# Mutations in a minibinder against a C-type lysozyme inhibitor domain-containing protein

The target was a C-type lysozyme inhibitor domain-containing protein from Rhodanobacteraceae.

Target sequence: MKPPRTLLIIPALLLAGCQTPAPGVTAKTFSYRCDDGRSVQASYPDADTAVLTLAGHAHRLHIARSADGARYVGDTWQWWTKGMHDASLAPLKPGETYASAPGVACHAP

Starting binder sequence: QLYNFEGFSEETQMYMQRMLRSLRDLIGSEEDLEEAVRQARESLRQNPEDEEEVIEEFRKRLRDMARRKQQ

Here is the predicted structure of the unmutated complex.
Amino acid sequence: MKPPRTLLIIPALLLAGCQTPAPGVTAKTFSYRCDDGRSVQASYPDADTAVLTLAGHAHRLHIARSADGARYVGDTWQWWTKGMHDASLAPLKPGETYASAPGVACHAP
Amino acid sequence: QLYNFEGFSEETQMYMQRMLRSLRDLIGSEEDLEEAVRQARESLRQNPEDEEEVIEEFRKRLRDMARRKQQ
């Protein structure tokens, strides 16, 4: 009967601490009410990203080109902020990076 | 690249950075963006009680810069 090879007692177990999410910047959440009656919670974890919560589902959007305000796009949504209190929410059709559908106005107090 | 929006509230600084991220590829000039930022800080110093008016002026200035590049 051959003994199993003594294995690398590797400090790889020390990497378990590296898998704990670092305490990072907690992004503030902004609550919008839209003219169609829905609610949107938006957060901006960095300058290139918006996270929208719609009906309890989170959507990650990425900064996109805009001559006016800050525009974000994801798989299915465009979020376009103009000022601190106003935004537009529009659906993206498959393949769009600029919404052809009209947006609904949303406001945060 | 983070721009210097010293003097504005933290929430406002974050929003102004996001505006510039949307717009920088349209302007094409880092020097023009830095000048717009300096002008926003000066406007705030001259009108410190109305941060939202300064933000609106800044947004309109950026939009006008982008329009000139599209001609």

All structures and changes in binding were computational predictions, not measurements.

## p.Arg21Phe

Arg21, in the binder's first helix, rested against target Ala47. Replacing it with phenylalanine was predicted to be harmless but no improvement, so the starting design remained the incumbent. The ring lay against target Ala47 and Asp48, suggesting that this position did not need a positive charge.

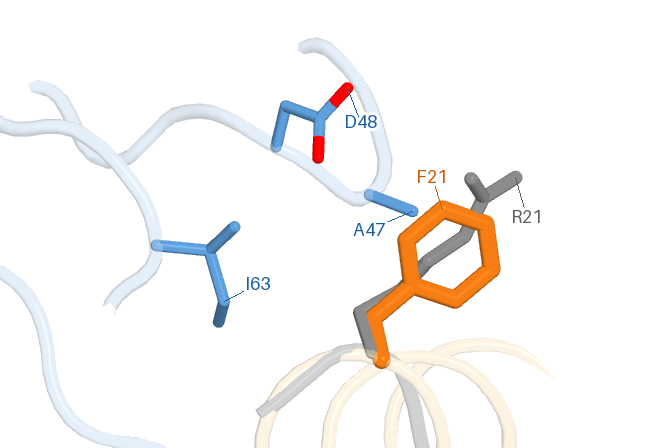
p.Arg21Phe, with the old side chain in gray, the new one in orange, and target Ala47, Asp48 and Ile63 in blue. These views use one predicted model apiece and draw its polar contacts as dashes; the description keeps to bonds found in a majority of the models.

## p.Arg18Glu

One turn earlier, binder Arg18 packed against target Tyr44 and hydrogen-bonded to target Tyr72. Reversing its charge was expected to hurt greatly, and the mutant was discarded. It could not be placed reliably on the target; the shorter, acidic glutamate probably could not reproduce arginine's interactions with the tyrosines.

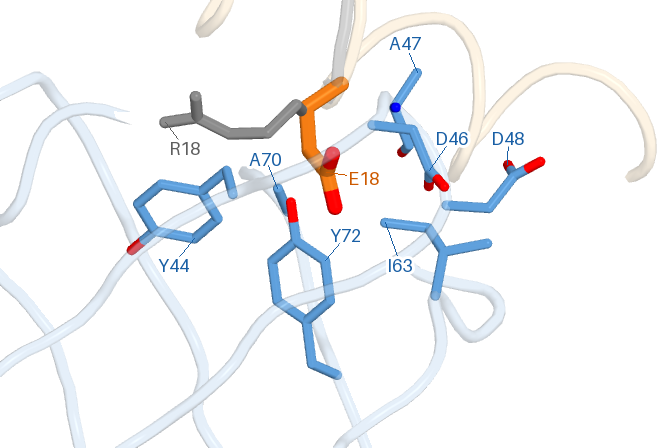
p.Arg18Glu overlaid on the incumbent's pose, near target Tyr44, Asp46 and Tyr72.

## p.Phe8Tyr

Phe8 sat in a binder loop without stable target contact. Adding a hydroxyl was predicted to be neutral, and the incumbent stood. Tyrosine likewise found no steady partner, and new contacts elsewhere, from binder Ile55 to target Met84 and binder Arg63 to target Ala67, brought no evident benefit.

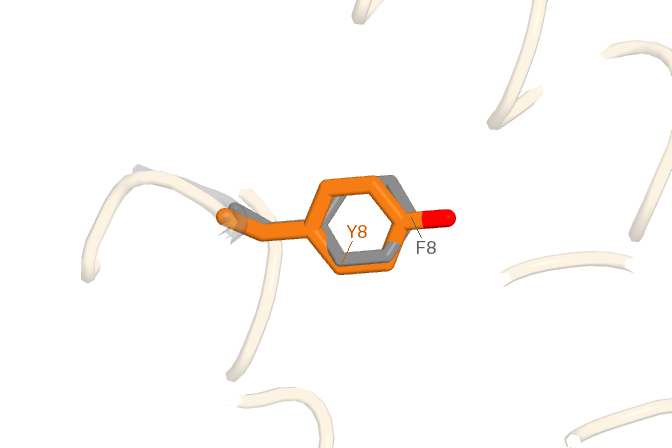
p.Phe8Tyr, with no target residue close enough to draw.

## p.Arg21Gln

This mutant exchanged binder Arg21, which touched target Ala47, for an uncharged amide. It was expected neither to help nor to hurt and was not kept. Glutamine hydrogen-bonded to target Asp48 and met target Ile63, apparently an even trade.

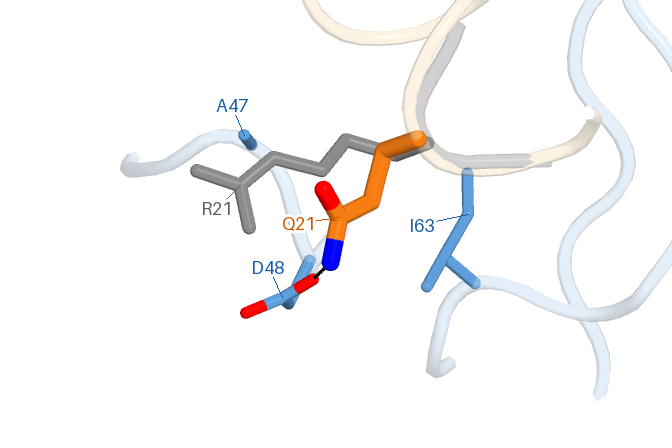
p.Arg21Gln beside target Ala47, Asp48 and Ile63.

## p.Tyr15Gln + p.Leu26Tyr + p.Arg59Ala

Binder Tyr15 covered target Gly83 and Met84 and hydrogen-bonded to the glycine's backbone, while binder Leu26 lay along target Arg65, Ser66 and Ala67. Arg59, in the binder's third helix, formed a salt bridge with target Asp68. Changing all three was predicted to be very harmful, and the mutant was dropped. No dependable binding mode emerged. Losing the ring and the charge pair plausibly mattered, but their effects could not be separated.

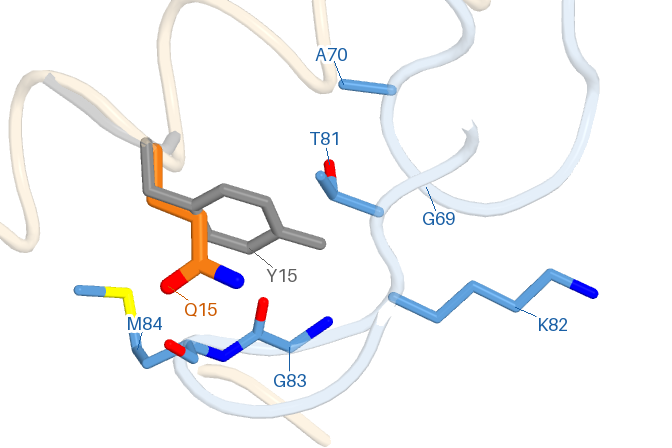
p.Tyr15Gln overlaid on the incumbent's pose, near target Lys82, Gly83 and Met84.

## p.Arg59Asn

Here only binder Arg59, the partner of target Asp68, was replaced. Asparagine was expected to hurt, so arginine stayed. The modelled complex was uncertain, but a short, neutral amide cannot form a salt bridge, which likely explained the loss.

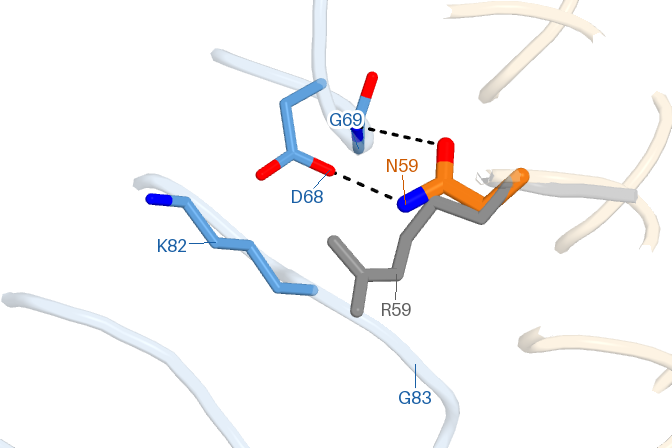
p.Arg59Asn with target Asp68, Gly69 and Lys82.

## p.Glu52Arg + p.Ile55Pro + p.Arg59Leu

Along the binder's third helix, Glu52 hydrogen-bonded to target His85, Ile55 grazed target Met84, and Arg59 paired with target Asp68. Their joint replacement was predicted to be harmful and was rejected. The mutant's placement was unresolved. Lost polar interactions or a helix distorted by proline could have contributed.

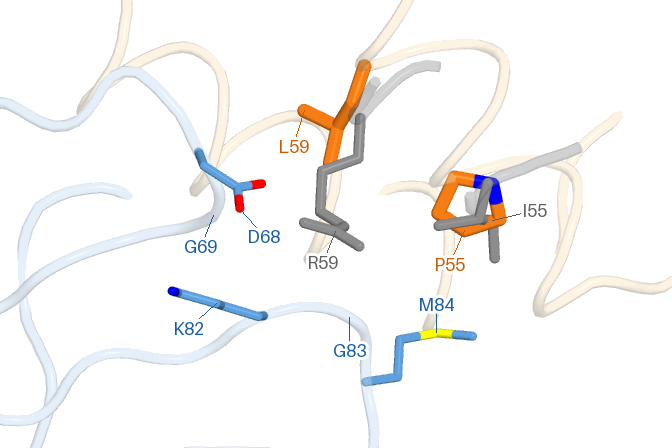
p.Ile55Pro + p.Arg59Leu with target Asp68, Lys82 and Met84.

## p.Asp32Leu

Asp32, in the binder's second helix, had no lasting contact with the target. Leucine there was expected to help greatly, and this mutant became the incumbent. Leu32 made no steady contact either. Elsewhere, binder Ser22 exchanged packing for a hydrogen bond with target Ser66, binder Leu23 reached target Asp68, and binder Leu26 left target Ser66. These small shifts did not clearly explain so large a gain; an indirect effect on the binder's fold was possible.

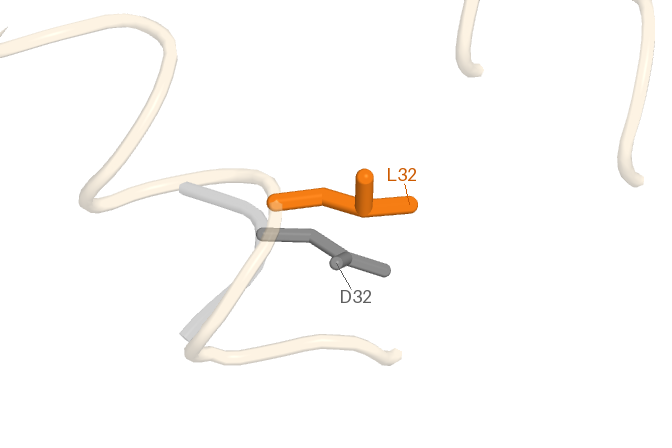
p.Asp32Leu, with no target residue in drawing range.

## p.Arg21Leu + p.Ser22Met + p.Arg63Lys

In the new incumbent, binder Arg21 formed a salt bridge with target Asp48, and binder Arg63 leaned on target Asp68. Binder Ser22 nestled against target Ile63 and Ala70, hydrogen-bonding to the target at Ser66 and the backbone of Ala64 and Arg71. The combination was predicted to be severely harmful and was set aside. It gave no trustworthy complex, perhaps because methionine was too large for serine's niche and lacked its hydroxyl.

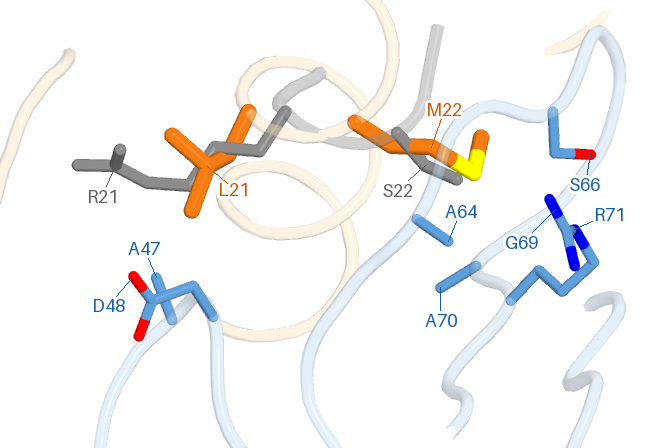
p.Arg21Leu + p.Ser22Met with target Asp48, Ala64, Ser66 and Arg71.

## p.Glu11Ala + p.Met14Ala + p.Arg18Val + p.Arg59Lys

Binder Glu11 paired with target Lys28 and touched target Phe30, whereas binder Met14 had no steady partner. Binder Arg18 engaged target Tyr44, Ala47 and Tyr72, and binder Arg59 engaged target Asp68 and Lys82. Together the mutations were expected to hurt badly, and none was retained. The binding geometry was undetermined, although shortening several first-helix side chains probably removed both packing and polar bonds.

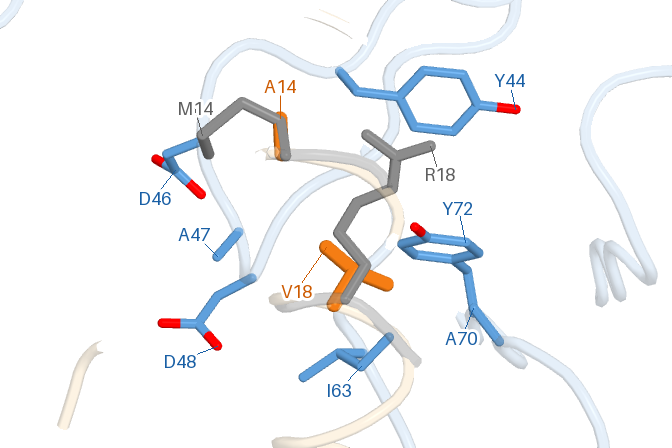
p.Met14Ala + p.Arg18Val overlaid on the incumbent's pose, near target Tyr44, Ala47 and Tyr72.

## p.Arg21Met + p.Ser22Asn + p.Arg59Lys

These mutations replaced the binder arginines paired with target Asp48 and Asp68, and the serine bonded to target Ala64, Ser66 and Arg71. The set was predicted to be highly harmful, leaving the incumbent unchanged. No reliable arrangement was found. Even polar asparagine may have been too bulky at position 22, though the arginine replacements could have shared the blame.

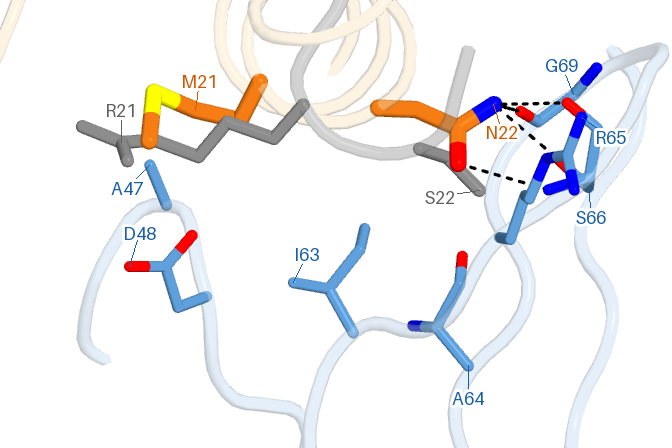
p.Arg21Met + p.Ser22Asn with target Asp48, Ile63, Ala64 and Ser66.

## p.Gln17Asn + p.Glu34Gln + p.Ile55Ala

Binder Gln17 and Glu34, in the first and second helices, lacked stable target contacts, and binder Ile55 only brushed target Met84. This mutant was expected to help and became the incumbent. Its Asn17 and Ala55 lightly touched target Ala47 and Met84, respectively. Binder Thr12 and Glu52 now packed against target Met84, and binder Leu23 against target Ser66. The binder may have settled more snugly, but no single mutation could be credited.

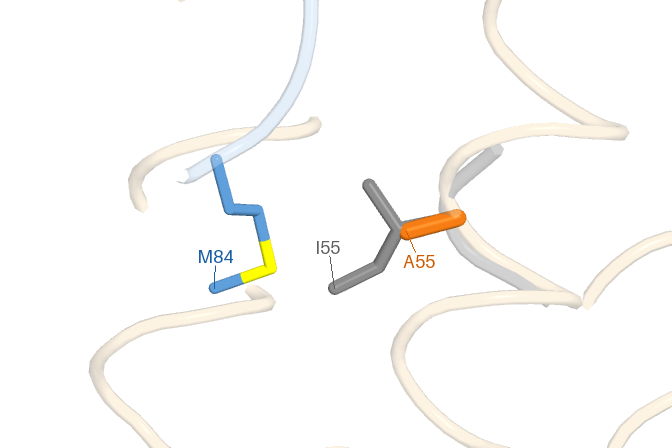
p.Ile55Ala beside target Met84.

## p.Arg61Ile

Arg61, in the binder's third helix, had no regular target partner. Isoleucine was predicted to be harmful, and the incumbent stood. The new residue also stayed off the target. Binder Leu26 gained contact with target Arg65, but binder Ser22 lost a hydrogen bond to target Ser66 and its packing with target Ala70, and binder Leu23 left target Ser66. The cost therefore seemed indirect.

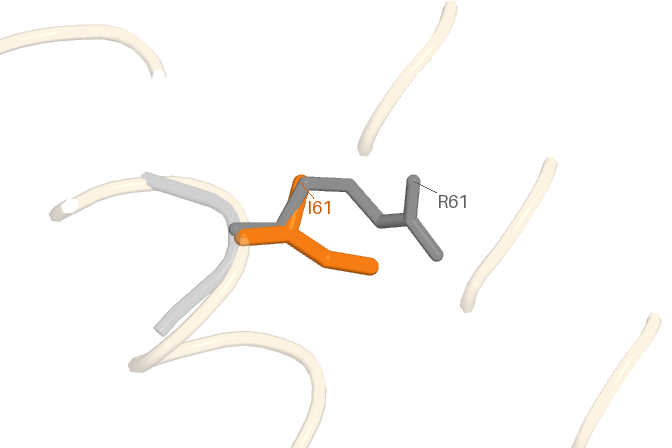
p.Arg61Ile, with no target residue near enough to show.

## p.Arg59Pro

Binder Arg59 bridged to target Asp68 and lay against target Gly69 and Lys82. Proline was expected to hurt severely and was rejected. It held no steady contact, and the binder shifted, breaking the bonds from its Glu11, Tyr15 and Arg18 to target Lys28, Gly83 and Tyr72, respectively. New contacts, such as binder Met14 with target Phe30, did not compensate. Proline probably disturbed the helix as well as removing the charge.

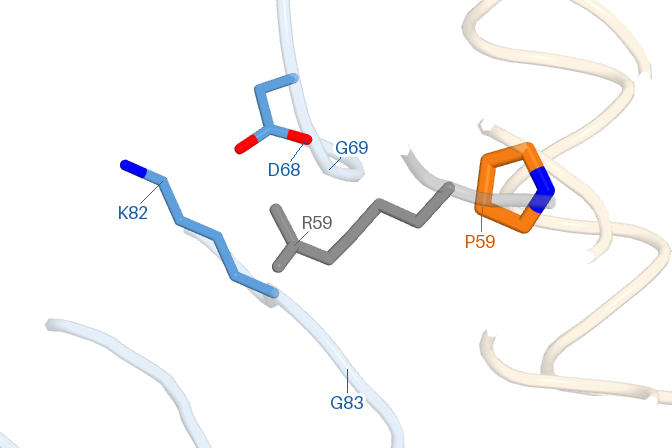
p.Arg59Pro with target Asp68, Gly69 and Lys82.

## p.Thr12Val + p.Tyr15Ala + p.Asp25Asn + p.Leu26Val

Binder Thr12 and Tyr15 both touched target Met84, with the tyrosine also bonded to target Gly83. Farther along, binder Asp25 skimmed target Arg65 and binder Leu26 met target Ala67. The changes were predicted to be very harmful and were abandoned. The complex could not be modelled with confidence. As in the earlier mutant lacking Tyr15, loss of the ring was a plausible but untested cause.

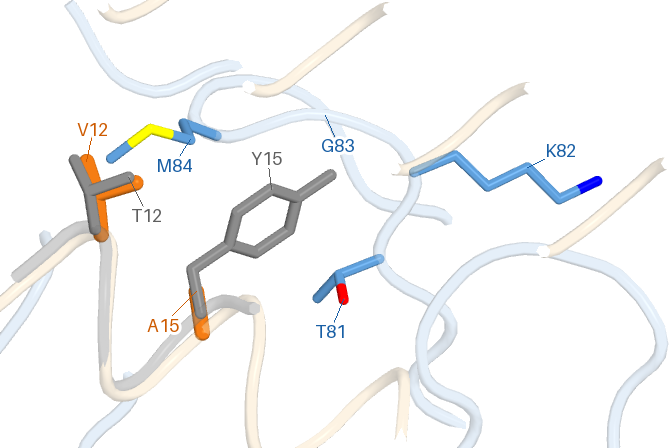
p.Thr12Val + p.Tyr15Ala overlaid on the incumbent's pose, near target Gly83 and Met84.

## p.Thr12Met + p.Ala55Met + p.Arg63Asn

Binder Thr12 and, faintly, Ala55 contacted target Met84, while binder Arg63 rested on target Asp68. This combination was expected to hurt and was not kept. Its Met12 still touched target Met84, its Met55 reached target Gly83, and its Asn63 hydrogen-bonded to the backbone of target Ala67. However, binder Ser22 and Leu23 lost the same contacts as with p.Arg61Ile, which may have outweighed the additions.

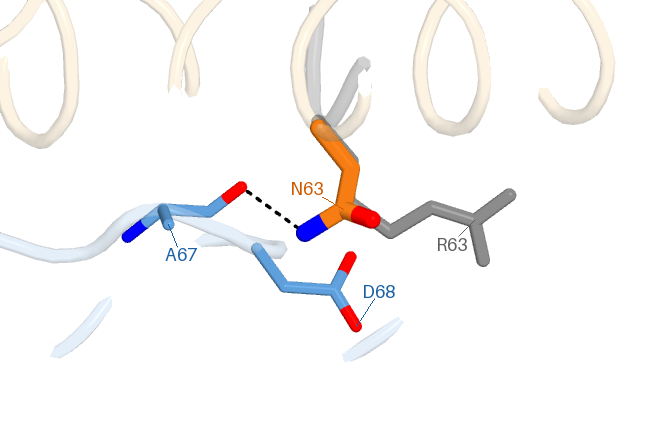
p.Arg63Asn beside target Ala67 and Asp68.

## p.Asn17His + p.Leu23Ala + p.Arg61Ile + p.Asp64Glu

Binder Asn17 grazed target Ala47, binder Leu23 spanned target Ser66 to Gly69, and binder Arg61 and Asp64 had no steady target contacts. The mutations were predicted to be helpful, and this mutant became the incumbent. Its His17 packed against target Ala47, while its Ala23 only brushed target Ser66. Binder Met14 gained contacts with target Tyr44, Asp46 and Ala47, although binder Thr12 left target Met84 and binder Ser22 lost a hydrogen bond to target Ser66. The broader packing around target Ala47 may have prevailed. Since p.Arg61Ile alone had been expected to hurt, its companions apparently offset or altered its effect.

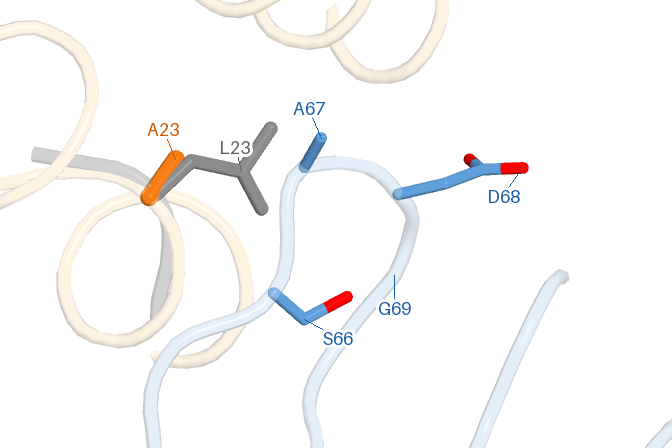
p.Leu23Ala with target Ser66, Ala67, Asp68 and Gly69.

## p.His17Gln + p.Leu26Phe + p.Ala55Ile

Binder His17 lay on target Ala47, binder Leu26 covered target Arg65 to Ala67, and binder Ala55 now lacked a stable contact. Replacing them was expected to hurt, so the incumbent was retained. Phenylalanine kept leucine's partners and isoleucine reached target Met84, but glutamine lost target Ala47. Binder Met14 also left target Tyr44, Asp46 and Ala47, again suggesting that this patch mattered.

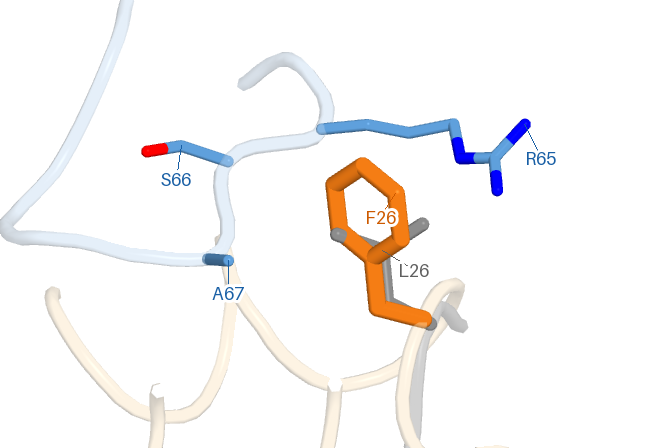
p.Leu26Phe with target Arg65, Ser66 and Ala67.

## The final design and what the predictions favored

The best design carried p.Gln17His + p.Leu23Ala + p.Asp32Leu + p.Glu34Gln + p.Ile55Ala + p.Arg61Ile + p.Asp64Glu. Its interface was modelled confidently, and it was predicted to bind far better than the starting design.

Final binder sequence: QLYNFEGFSEETQMYMHRMLRSARDLIGSEELLQEAVRQARESLRQNPEDEEEVAEEFRKILREMARRKQQ

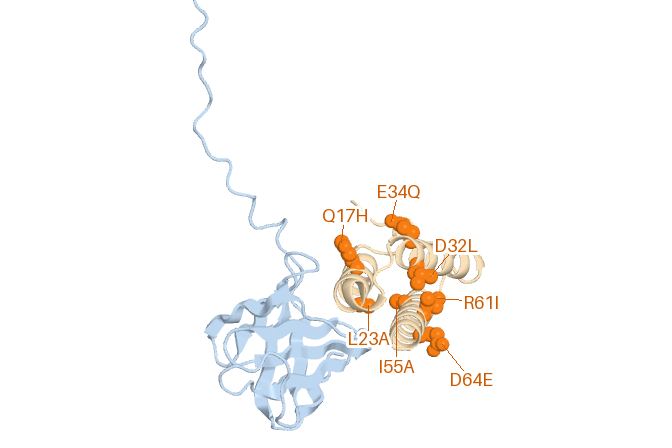
The final complex, with the target pale blue, the binder pale orange and side chains differing from the start as orange spheres.

The predictions favored a binder whose first helix carried most of the interface. That helix offered Glu11 to target Lys28, aromatic Tyr15 to target Gly83 and Met84, and long, cationic Arg18 to target Tyr44, Tyr72 and Thr81. Its small, polar Ser22 bonded to the target backbone at Ala64, Ser66 and Arg71. Of these four, only Arg18 was tested alone. Binder Met14 and His17 added packing around target Ala47, while binder Asp25 and Leu26 supplied an opposite charge and nonpolar cover at target Arg65. From the third helix, binder Arg59 and Arg63 paired with target Asp68, and binder Glu52 bonded to target His85.

Binder position 21 tolerated phenylalanine or glutamine in the starting design, and the clearest single gain came from leucine at position 32, outside the interface. The predictions disfavored an acid at binder position 18, asparagine or proline at 59, and every combination that enlarged Ser22 or replaced Tyr15, Leu26 or Arg59.